# Minibinder variants against a DUF4259 domain-containing protein

The starting design is a 74-residue minibinder that sets its first two helices against a DUF4259 domain-containing protein from Actinomycetes.

Target sequence: MGSWGTGPFDNDDAMDFFGELELADPDKAMTRVRDVLVATVERPGCLEVSEANVAVAAAALVAAGRSRFARSGSQVVDEWLSTHRPHASQDDQELAIRALDRVCGTDSEWLELWQTAGKEQDVRACVENLKRVLSS

Starting design: SIKFNLGNLSLEDILLIIRVLRAAGLTQEQRQEVHKAHAEGDYDRMAELFQKYEKKNSEASRDMLAAIKRAAAQ

The two are predicted to dock like this:
Amino acid sequence: MGSWGTGPFDNDDAMDFFGELELADPDKAMTRVRDVLVATVERPGCLEVSEANVAVAAAALVAAGRSRFARSGSQVVDEWLSTHRPHASQDDQELAIRALDRVCGTDSEWLELWQTAGKEQDVRACVENLKRVLSS
Amino acid sequence: SIKFNLGNLSLEDILLIIRVLRAAGLTQEQRQEVHKAHAEGDYDRMAELFQKYEKKNSEASRDMLAAIKRAAAQ
């Protein structure tokens, strides 16, 4: 697990997921994003760090579909968005919010990791910013 | 970008500690005591709590305790 910050694309899991989307047909990228978010919302038991990292990245891409001013924190991802900006439905936005609540909810290895690292406030601020964009 | 300053343990070390504690069956409250000690930079207390609560004494748990003690000595 490689990580260099608390932003949505500041880790290897998120960037590997993005690489998968770059290889996919443009029409299918949002299907993959939705599948990740559904899997997160429906995850029984402990939500593992890598699963949550991908879920936050997926939610950030939905947020980018809501607002062209939403920046991912990664120049590579933002460059891709300039030519592949997804269209996010209201259902997609609500799904992303539920996934972010799950990531910050009970039995989250991801939240426990950042609490232990002393970075809980930073990651919660990241999540709250995403939810603000998704709700506007 | 924000530089990571996690003290003397890497993020990878912290994840392994969380997983060892969960596998050992520590309650959320017990794990939170360990997490708070780390977040405060109190590695001596972190080692003390780890030894108090982690009872399986697996190879992984011994390795993690050694890492915590090395962090405390720095």

Residues belong to the binder unless marked as the target's. On helix 1, L11, I14, L15 and I18 cover a largely nonpolar patch around target L113, while R19 forms a salt bridge with target E109 and R22 with target D107 and E112. From helix 2, R31 pairs with target E112, H35 hydrogen-bonds to target E112 and T116, and H38 reaches the backbone of target T116. Loop residue F4 rests on target W4, G5, T6 and W114.

All structures here are predicted, and the binding outcomes are computed from them rather than measured. Each mutant is built on, and compared with, the working design, meaning the best so far.

## 1. L11P+E12A+I17T

Against the working design, L11P+E12A+I17T is predicted to bind far more weakly. Proline gives up leucine's packing on target L113 and W114, and nearby I14 and L15 lose contacts too. Positions 12 and 17 had little or no contact to lose, though their share in the result is unknown.

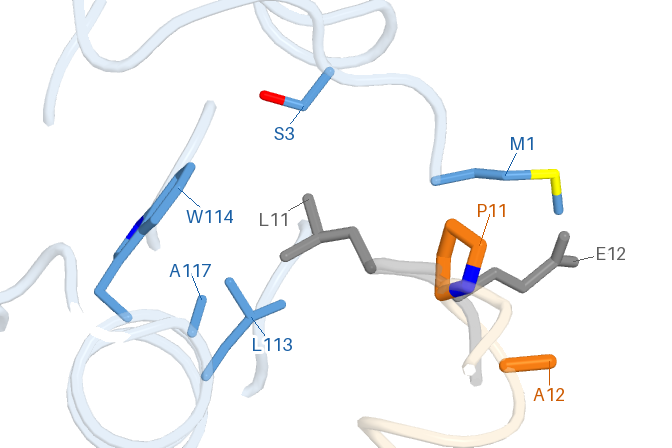
L11P and E12A near target M1, L113 and W114, with old side chains gray, new ones orange and target residues blue. Dashes in these pictures mark polar contacts in a single prediction; a bond that most other predictions lack is treated as absent in the text.

## 2. L11R+H35Y

Predicted binding under L11R+H35Y is severely impaired. R11 gains a salt bridge to target D13 but leaves target M1 and W114, and Y35 hydrogen-bonds to target E112 but no longer to target T116. R19 and R31 also lose packing, so the new contacts apparently fail to cover the losses.

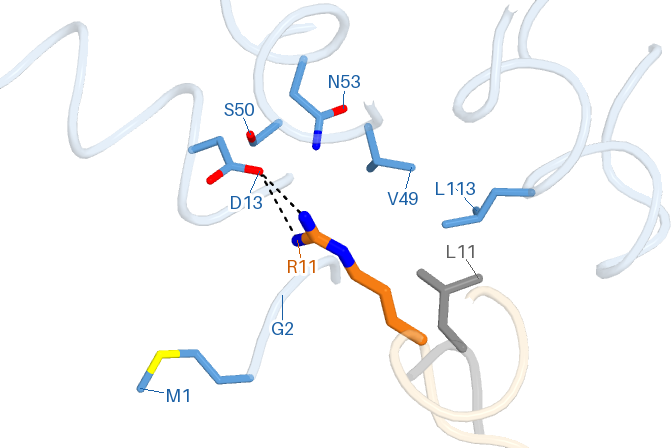
L11R near target M1, D13 and L113.

## 3. I18F+H38R

Following I18F+H38R, the modelled complex is much less stable. F18 spreads onto target E109 and T116, while L15 leaves target M1. R38 keeps the backbone hydrogen bond to target T116 without histidine's packing. The larger ring at position 18 may disturb the fit even as it touches more.

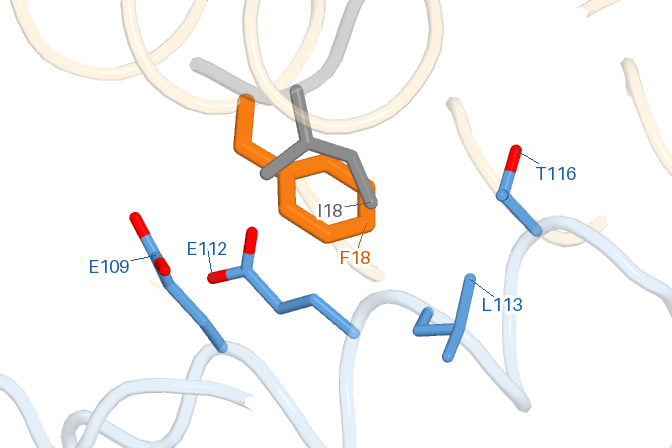
I18F near target E109, E112, L113 and T116.

## 4. L11S+H35M+A39L

Relative to the working design, L11S+H35M+A39L is predicted to give a roughly equivalent binder. Serine only grazes target M1 and L113, methionine packs against target T116 without histidine's hydrogen bonds, and position 39 stays peripheral. The contacts do not explain why these losses are tolerated, and the working design is unchanged.

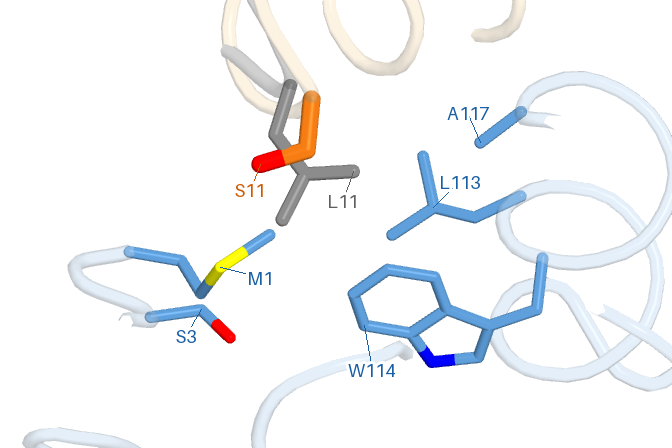
L11S near target M1, L113 and W114.

## 5. F4I+I18K+R22D

F4I+I18K+R22D is computed to bind far more weakly than the working design. No reliable bound arrangement emerges. Plausibly, lysine brings a charge against nonpolar target L113, while aspartate repels target D107 and E112, the former partners of R22.

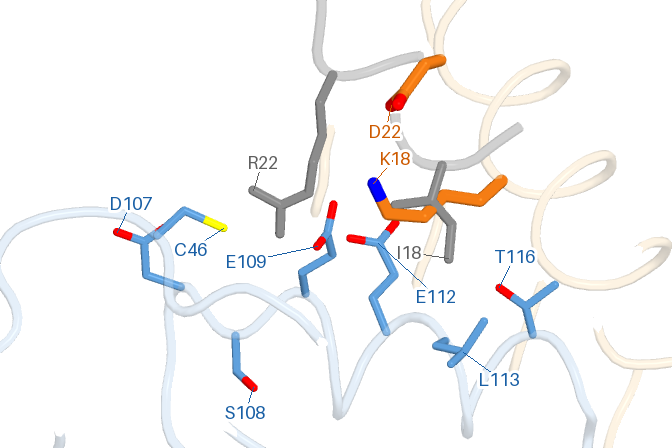
I18K and R22D near target D107, E112 and L113.

## 6. L11W+I18R+R31K

Under L11W+I18R+R31K, binding is expected to be greatly impaired. The binder's placement is uncertain, so new contacts cannot be assigned. A bulky tryptophan and a charged arginine may fit poorly where L11 and I18 shared target L113.

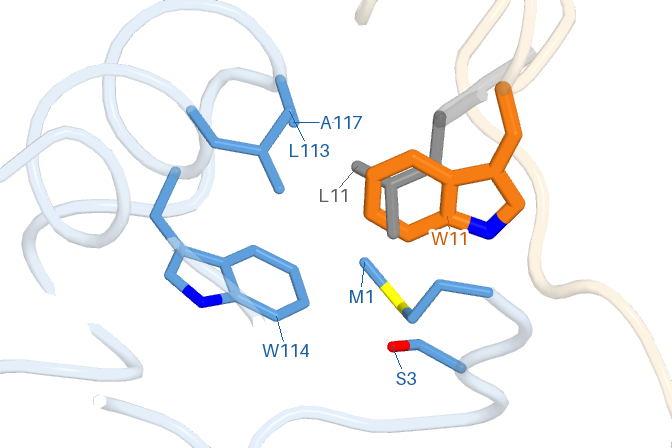
L11W near target M1, L113 and W114.

## 7. L11P+L26V+H38Q

After L11P+L26V+H38Q, the predicted complex is far less stable. P11 makes no lasting contact, I14 leaves target A117, and L15 leaves target M1 and V49, suggesting a loosened helix 1. Q38 touches target T116 without the backbone hydrogen bond, and position 26 stays off the interface.

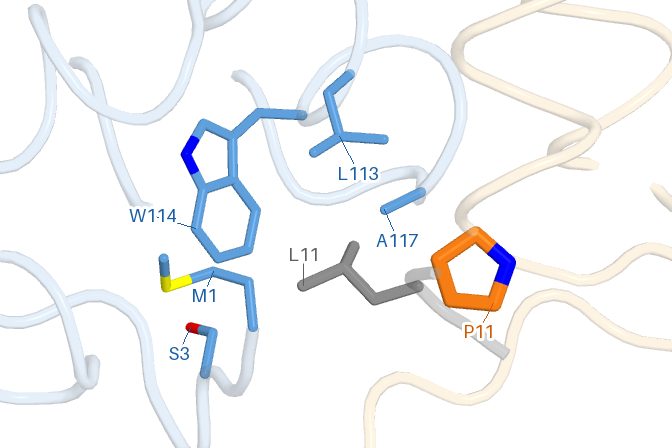
L11P near target M1, L113 and W114.

## 8. F4R+E12F+R31H

F4R+E12F+R31H makes a much poorer predicted binder than the working design. Arginine abandons the aromatic packing of F4 around target W4 and W114, and H31 offers target E112 a hydrogen bond in place of a salt bridge. Either loss could matter, while position 12 still only brushes target M1.

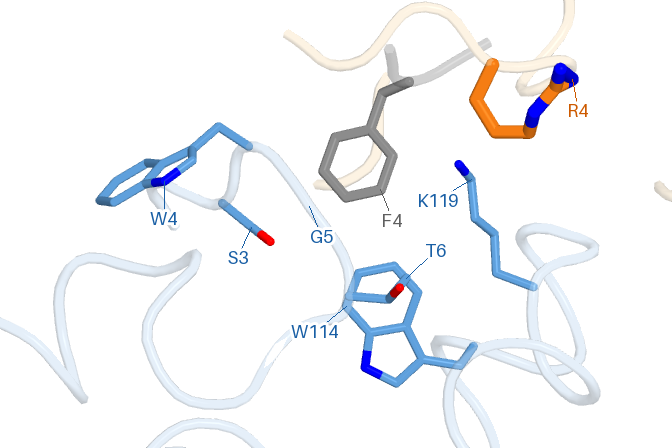
F4R near target W4, G5, T6 and W114.

## 9. R22V+H35S

Compared with the working design, R22V+H35S has far weaker predicted binding. The mutant has no dependable docked position. Valine cannot pair with target D107 or E112, and serine is probably too short to span target E112 and T116 as histidine does.

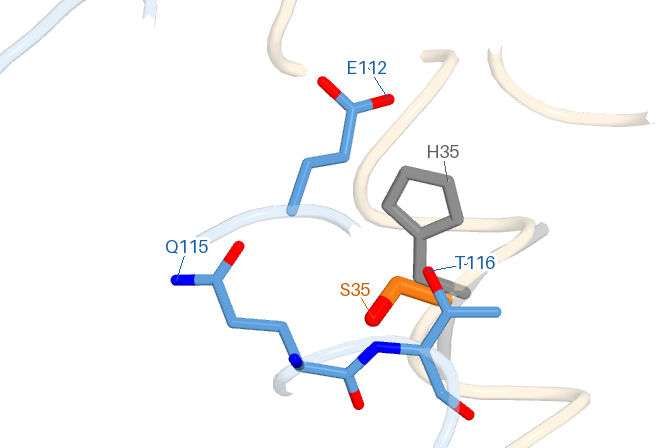
H35S, laid onto the earlier design's pose, near target E112, Q115 and T116.

## 10. L15F+R22K+R31K

Modelled binding under L15F+R22K+R31K is strongly impaired. F15 and K31 keep their predecessors' partners, but K22 lies against target C46 instead of pairing with target D107 and E112, and R19 loses packing on target E109. Conserving charge does not necessarily conserve a salt bridge.

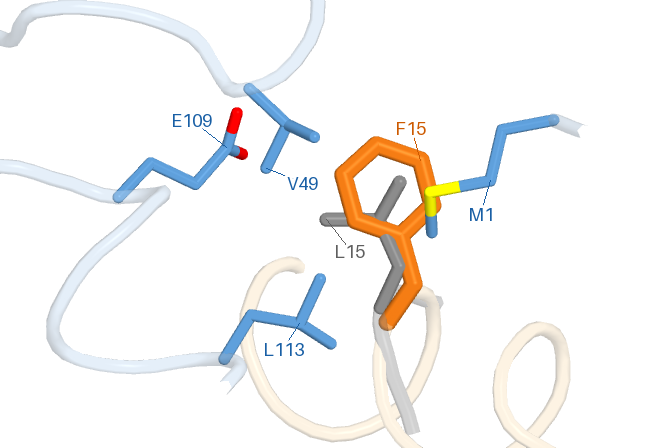
L15F near target M1, V49 and E109.

## 11. I18T+R22I

Following I18T+R22I, the computed complex is about equally stable. T18 touches target E112 but not target L113, I22 loses arginine's salt bridges, and H35 loses its hydrogen bonds. The binder shifts on the target, which may compensate, but the contacts do not show how. Neither substitution is kept.

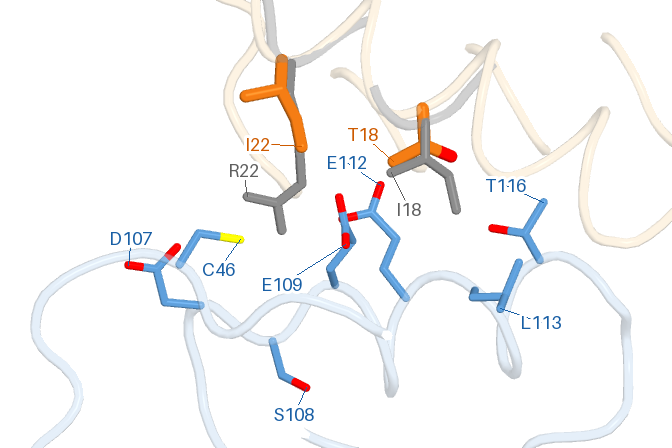
I18T and R22I near target D107, E112 and L113.

## 12. L11F+I14V+R31G

Relative to the working design, L11F+I14V+R31G is predicted to give a far poorer binder. Its bound geometry is unresolved. Glycine removes the side chain that paired with target E112 and may weaken helix 2, while the other substitutions reshape the surface that covered target L113.

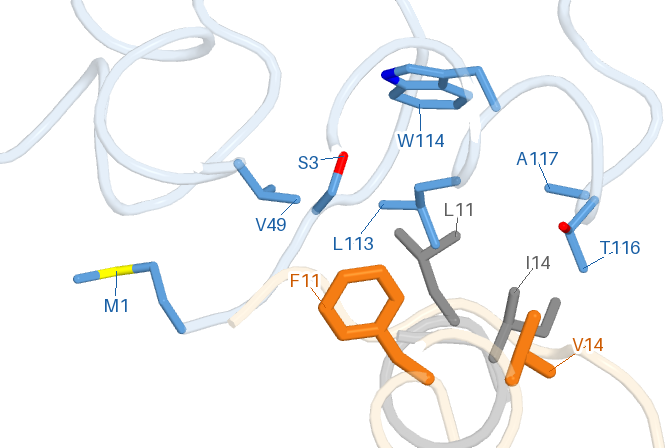
L11F and I14V near target L113, W114, T116 and A117.

## 13. E12W+R19H

Against the working design, E12W+R19H is expected to bind much more weakly. H19 trades the salt bridge and packing with target E109 for a hydrogen bond, and W12 finds no stable partner. L11, I14 and L15 all shed packing, which new contacts from Q28 and H38 apparently cannot offset.

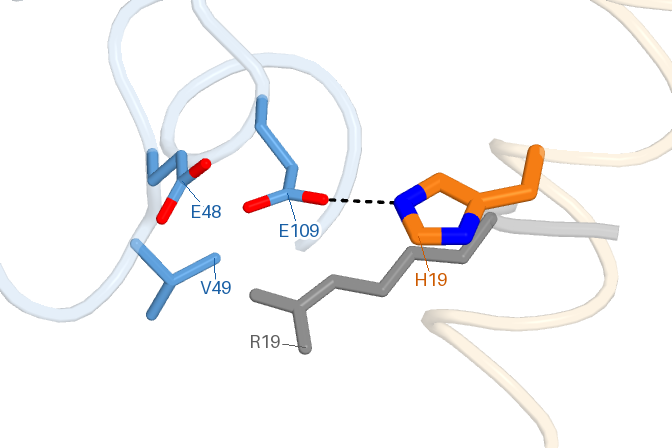
R19H near target E48, V49 and E109.

## 14. L6P+I14E+I18E

Predicted binding under L6P+I14E+I18E is sharply impaired. The mutant cannot be placed with confidence. L6 was marginal to the interface, so a likelier cause is that the glutamates replace nonpolar cover on target L113 with negative charge beside target E112.

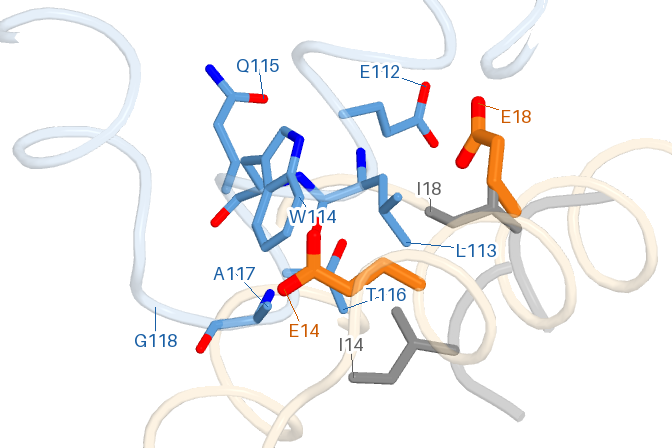
I14E and I18E, laid onto the earlier design's pose, near target E112, L113 and T116.

## 15. I18F+H38R+A39S

Following I18F+H38R+A39S, the modelled complex is less stable. F18 exchanges target L113 for target T116, R38 and S39 make no lasting contact, and H35 leaves target E112, although Q32 gains a hydrogen bond to target T116. Together with mutant 3, this suggests that I18F+H38R fits poorly as a pair.

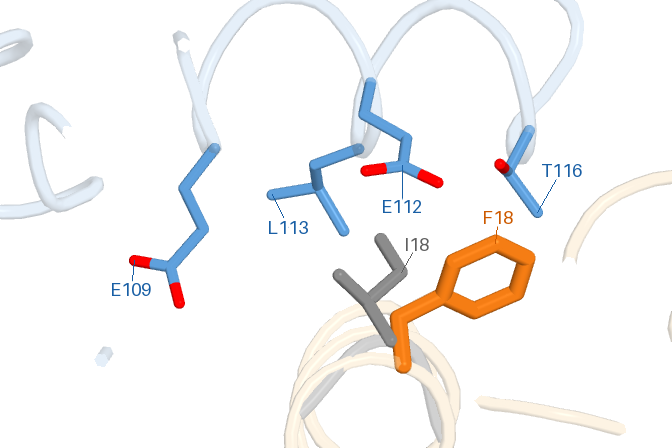
I18F near target E112, L113 and T116.

## 16. N5Y+I14W+H35L

N5Y+I14W+H35L makes a binder predicted to be about equivalent to the working design. W14 and L35 each pack only against target T116, and Y5 has no regular partner. As in mutant 4, the hydrogen bonds of H35 seem dispensable when a nonpolar replacement still meets target T116. These substitutions are not retained.

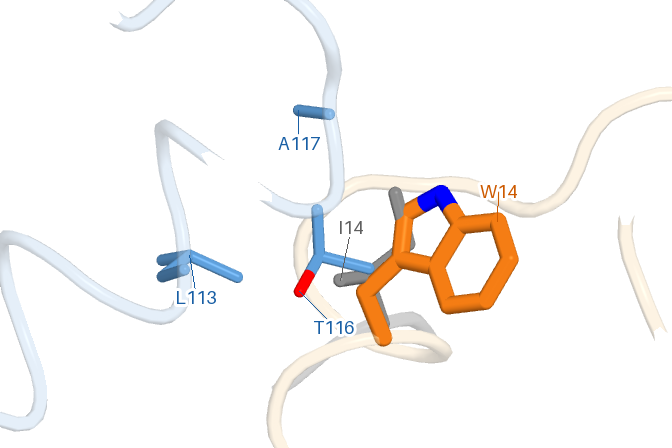
I14W near target L113, T116 and A117.

## 17. L11P+H38Q+Q51E

Against the working design, L11P+H38Q+Q51E is predicted to bind more strongly. P11 retains only target W114, Q38 leaves target T116, and H35 loses its hydrogen bond to that residue, so the contacts do not explain the gain. Mutant 7 shares L11P+H38Q and differs only at positions 26 and 51, both off the interface, which suggests an indirect effect. All three substitutions enter the working design.

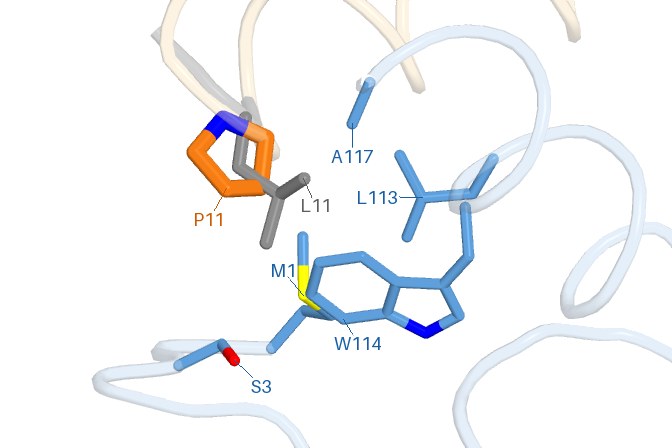
L11P near target M1, L113 and W114.

## 18. Q32K+S61A

Computed binding under Q32K+S61A is essentially preserved. Q32 only brushed target Q115, and neither K32 nor position 61 on helix 4 engages the target, consistent with a neutral result. The working design remains mutant 17.

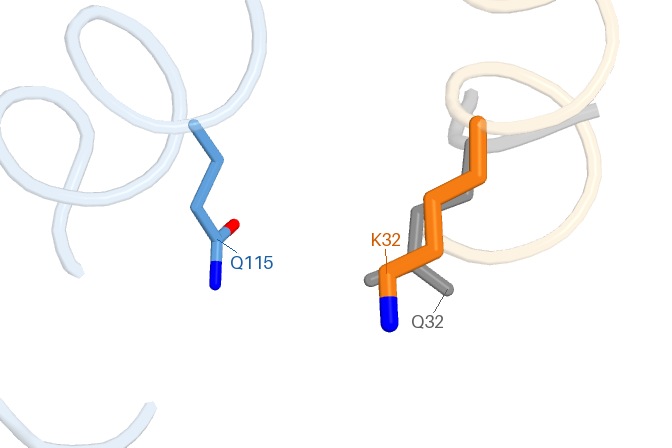
Q32K near target Q115.

## 19. L9P+P11L

Following L9P+P11L, the predicted complex is more stable. The restored L11 covers target L113 as well as target W114, plausibly filling the nonpolar patch better than proline. P9 has no lasting target contact but may stiffen its loop. Their effects are not separated, and both are carried forward.

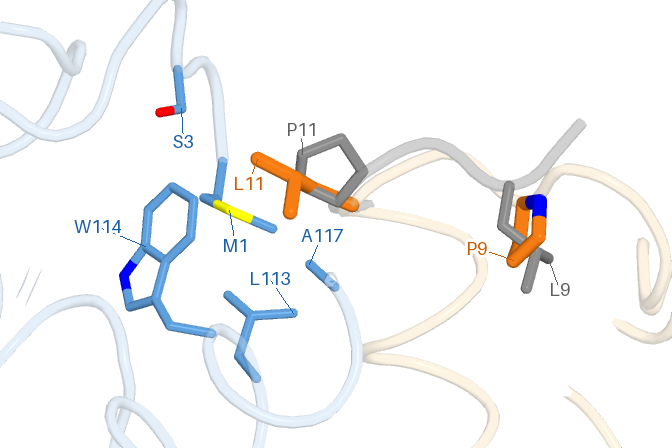
P11L and L9P, with target M1, L113 and W114.

## The final design and what the target wants

Mutant 19 is the best overall, with a confidently modelled interface and far stronger predicted binding than the start.

Final design: SIKFNLGNPSLEDILLIIRVLRAAGLTQEQRQEVHKAQAEGDYDRMAELFEKYEKKNSEASRDMLAAIKRAAAQ

Its net change is L9P+H38Q+Q51E. None of these residues holds a steady contact with the target, so the benefit is presumably indirect.

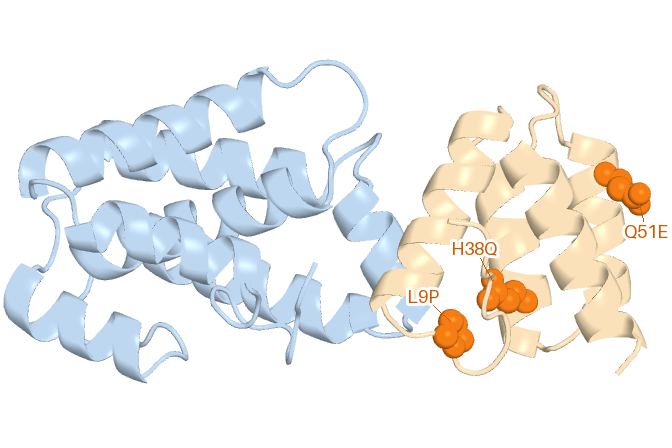
The final complex, with the target pale blue, the binder pale orange and side chains that differ from the start as orange spheres.

The predictions favor a medium-sized aliphatic face on helix 1, with L11, I14 and I18 around target L113 and L15 against target M1, V49 and E109. Beside it they favor arginines that meet the target's acids: R19 for target E109, R22 for target D107 and E112, and R31 for target E112. Position 35 suits a side chain that packs on target T116, with histidine retained and methionine or leucine tolerated in combination. F4 and position 38 are not among the final design's main contacts, whereas E12 settles against target M1.

There is some latitude, since mutants carrying L11S, I14W or I18T+R22I hold level, and P11 appears in both better and worse designs. The predictions disfavor charge at positions 14 and 18, the I18F+H38R pair, and replacement of R19 or R31, although each of these warnings rests on substitutions made together.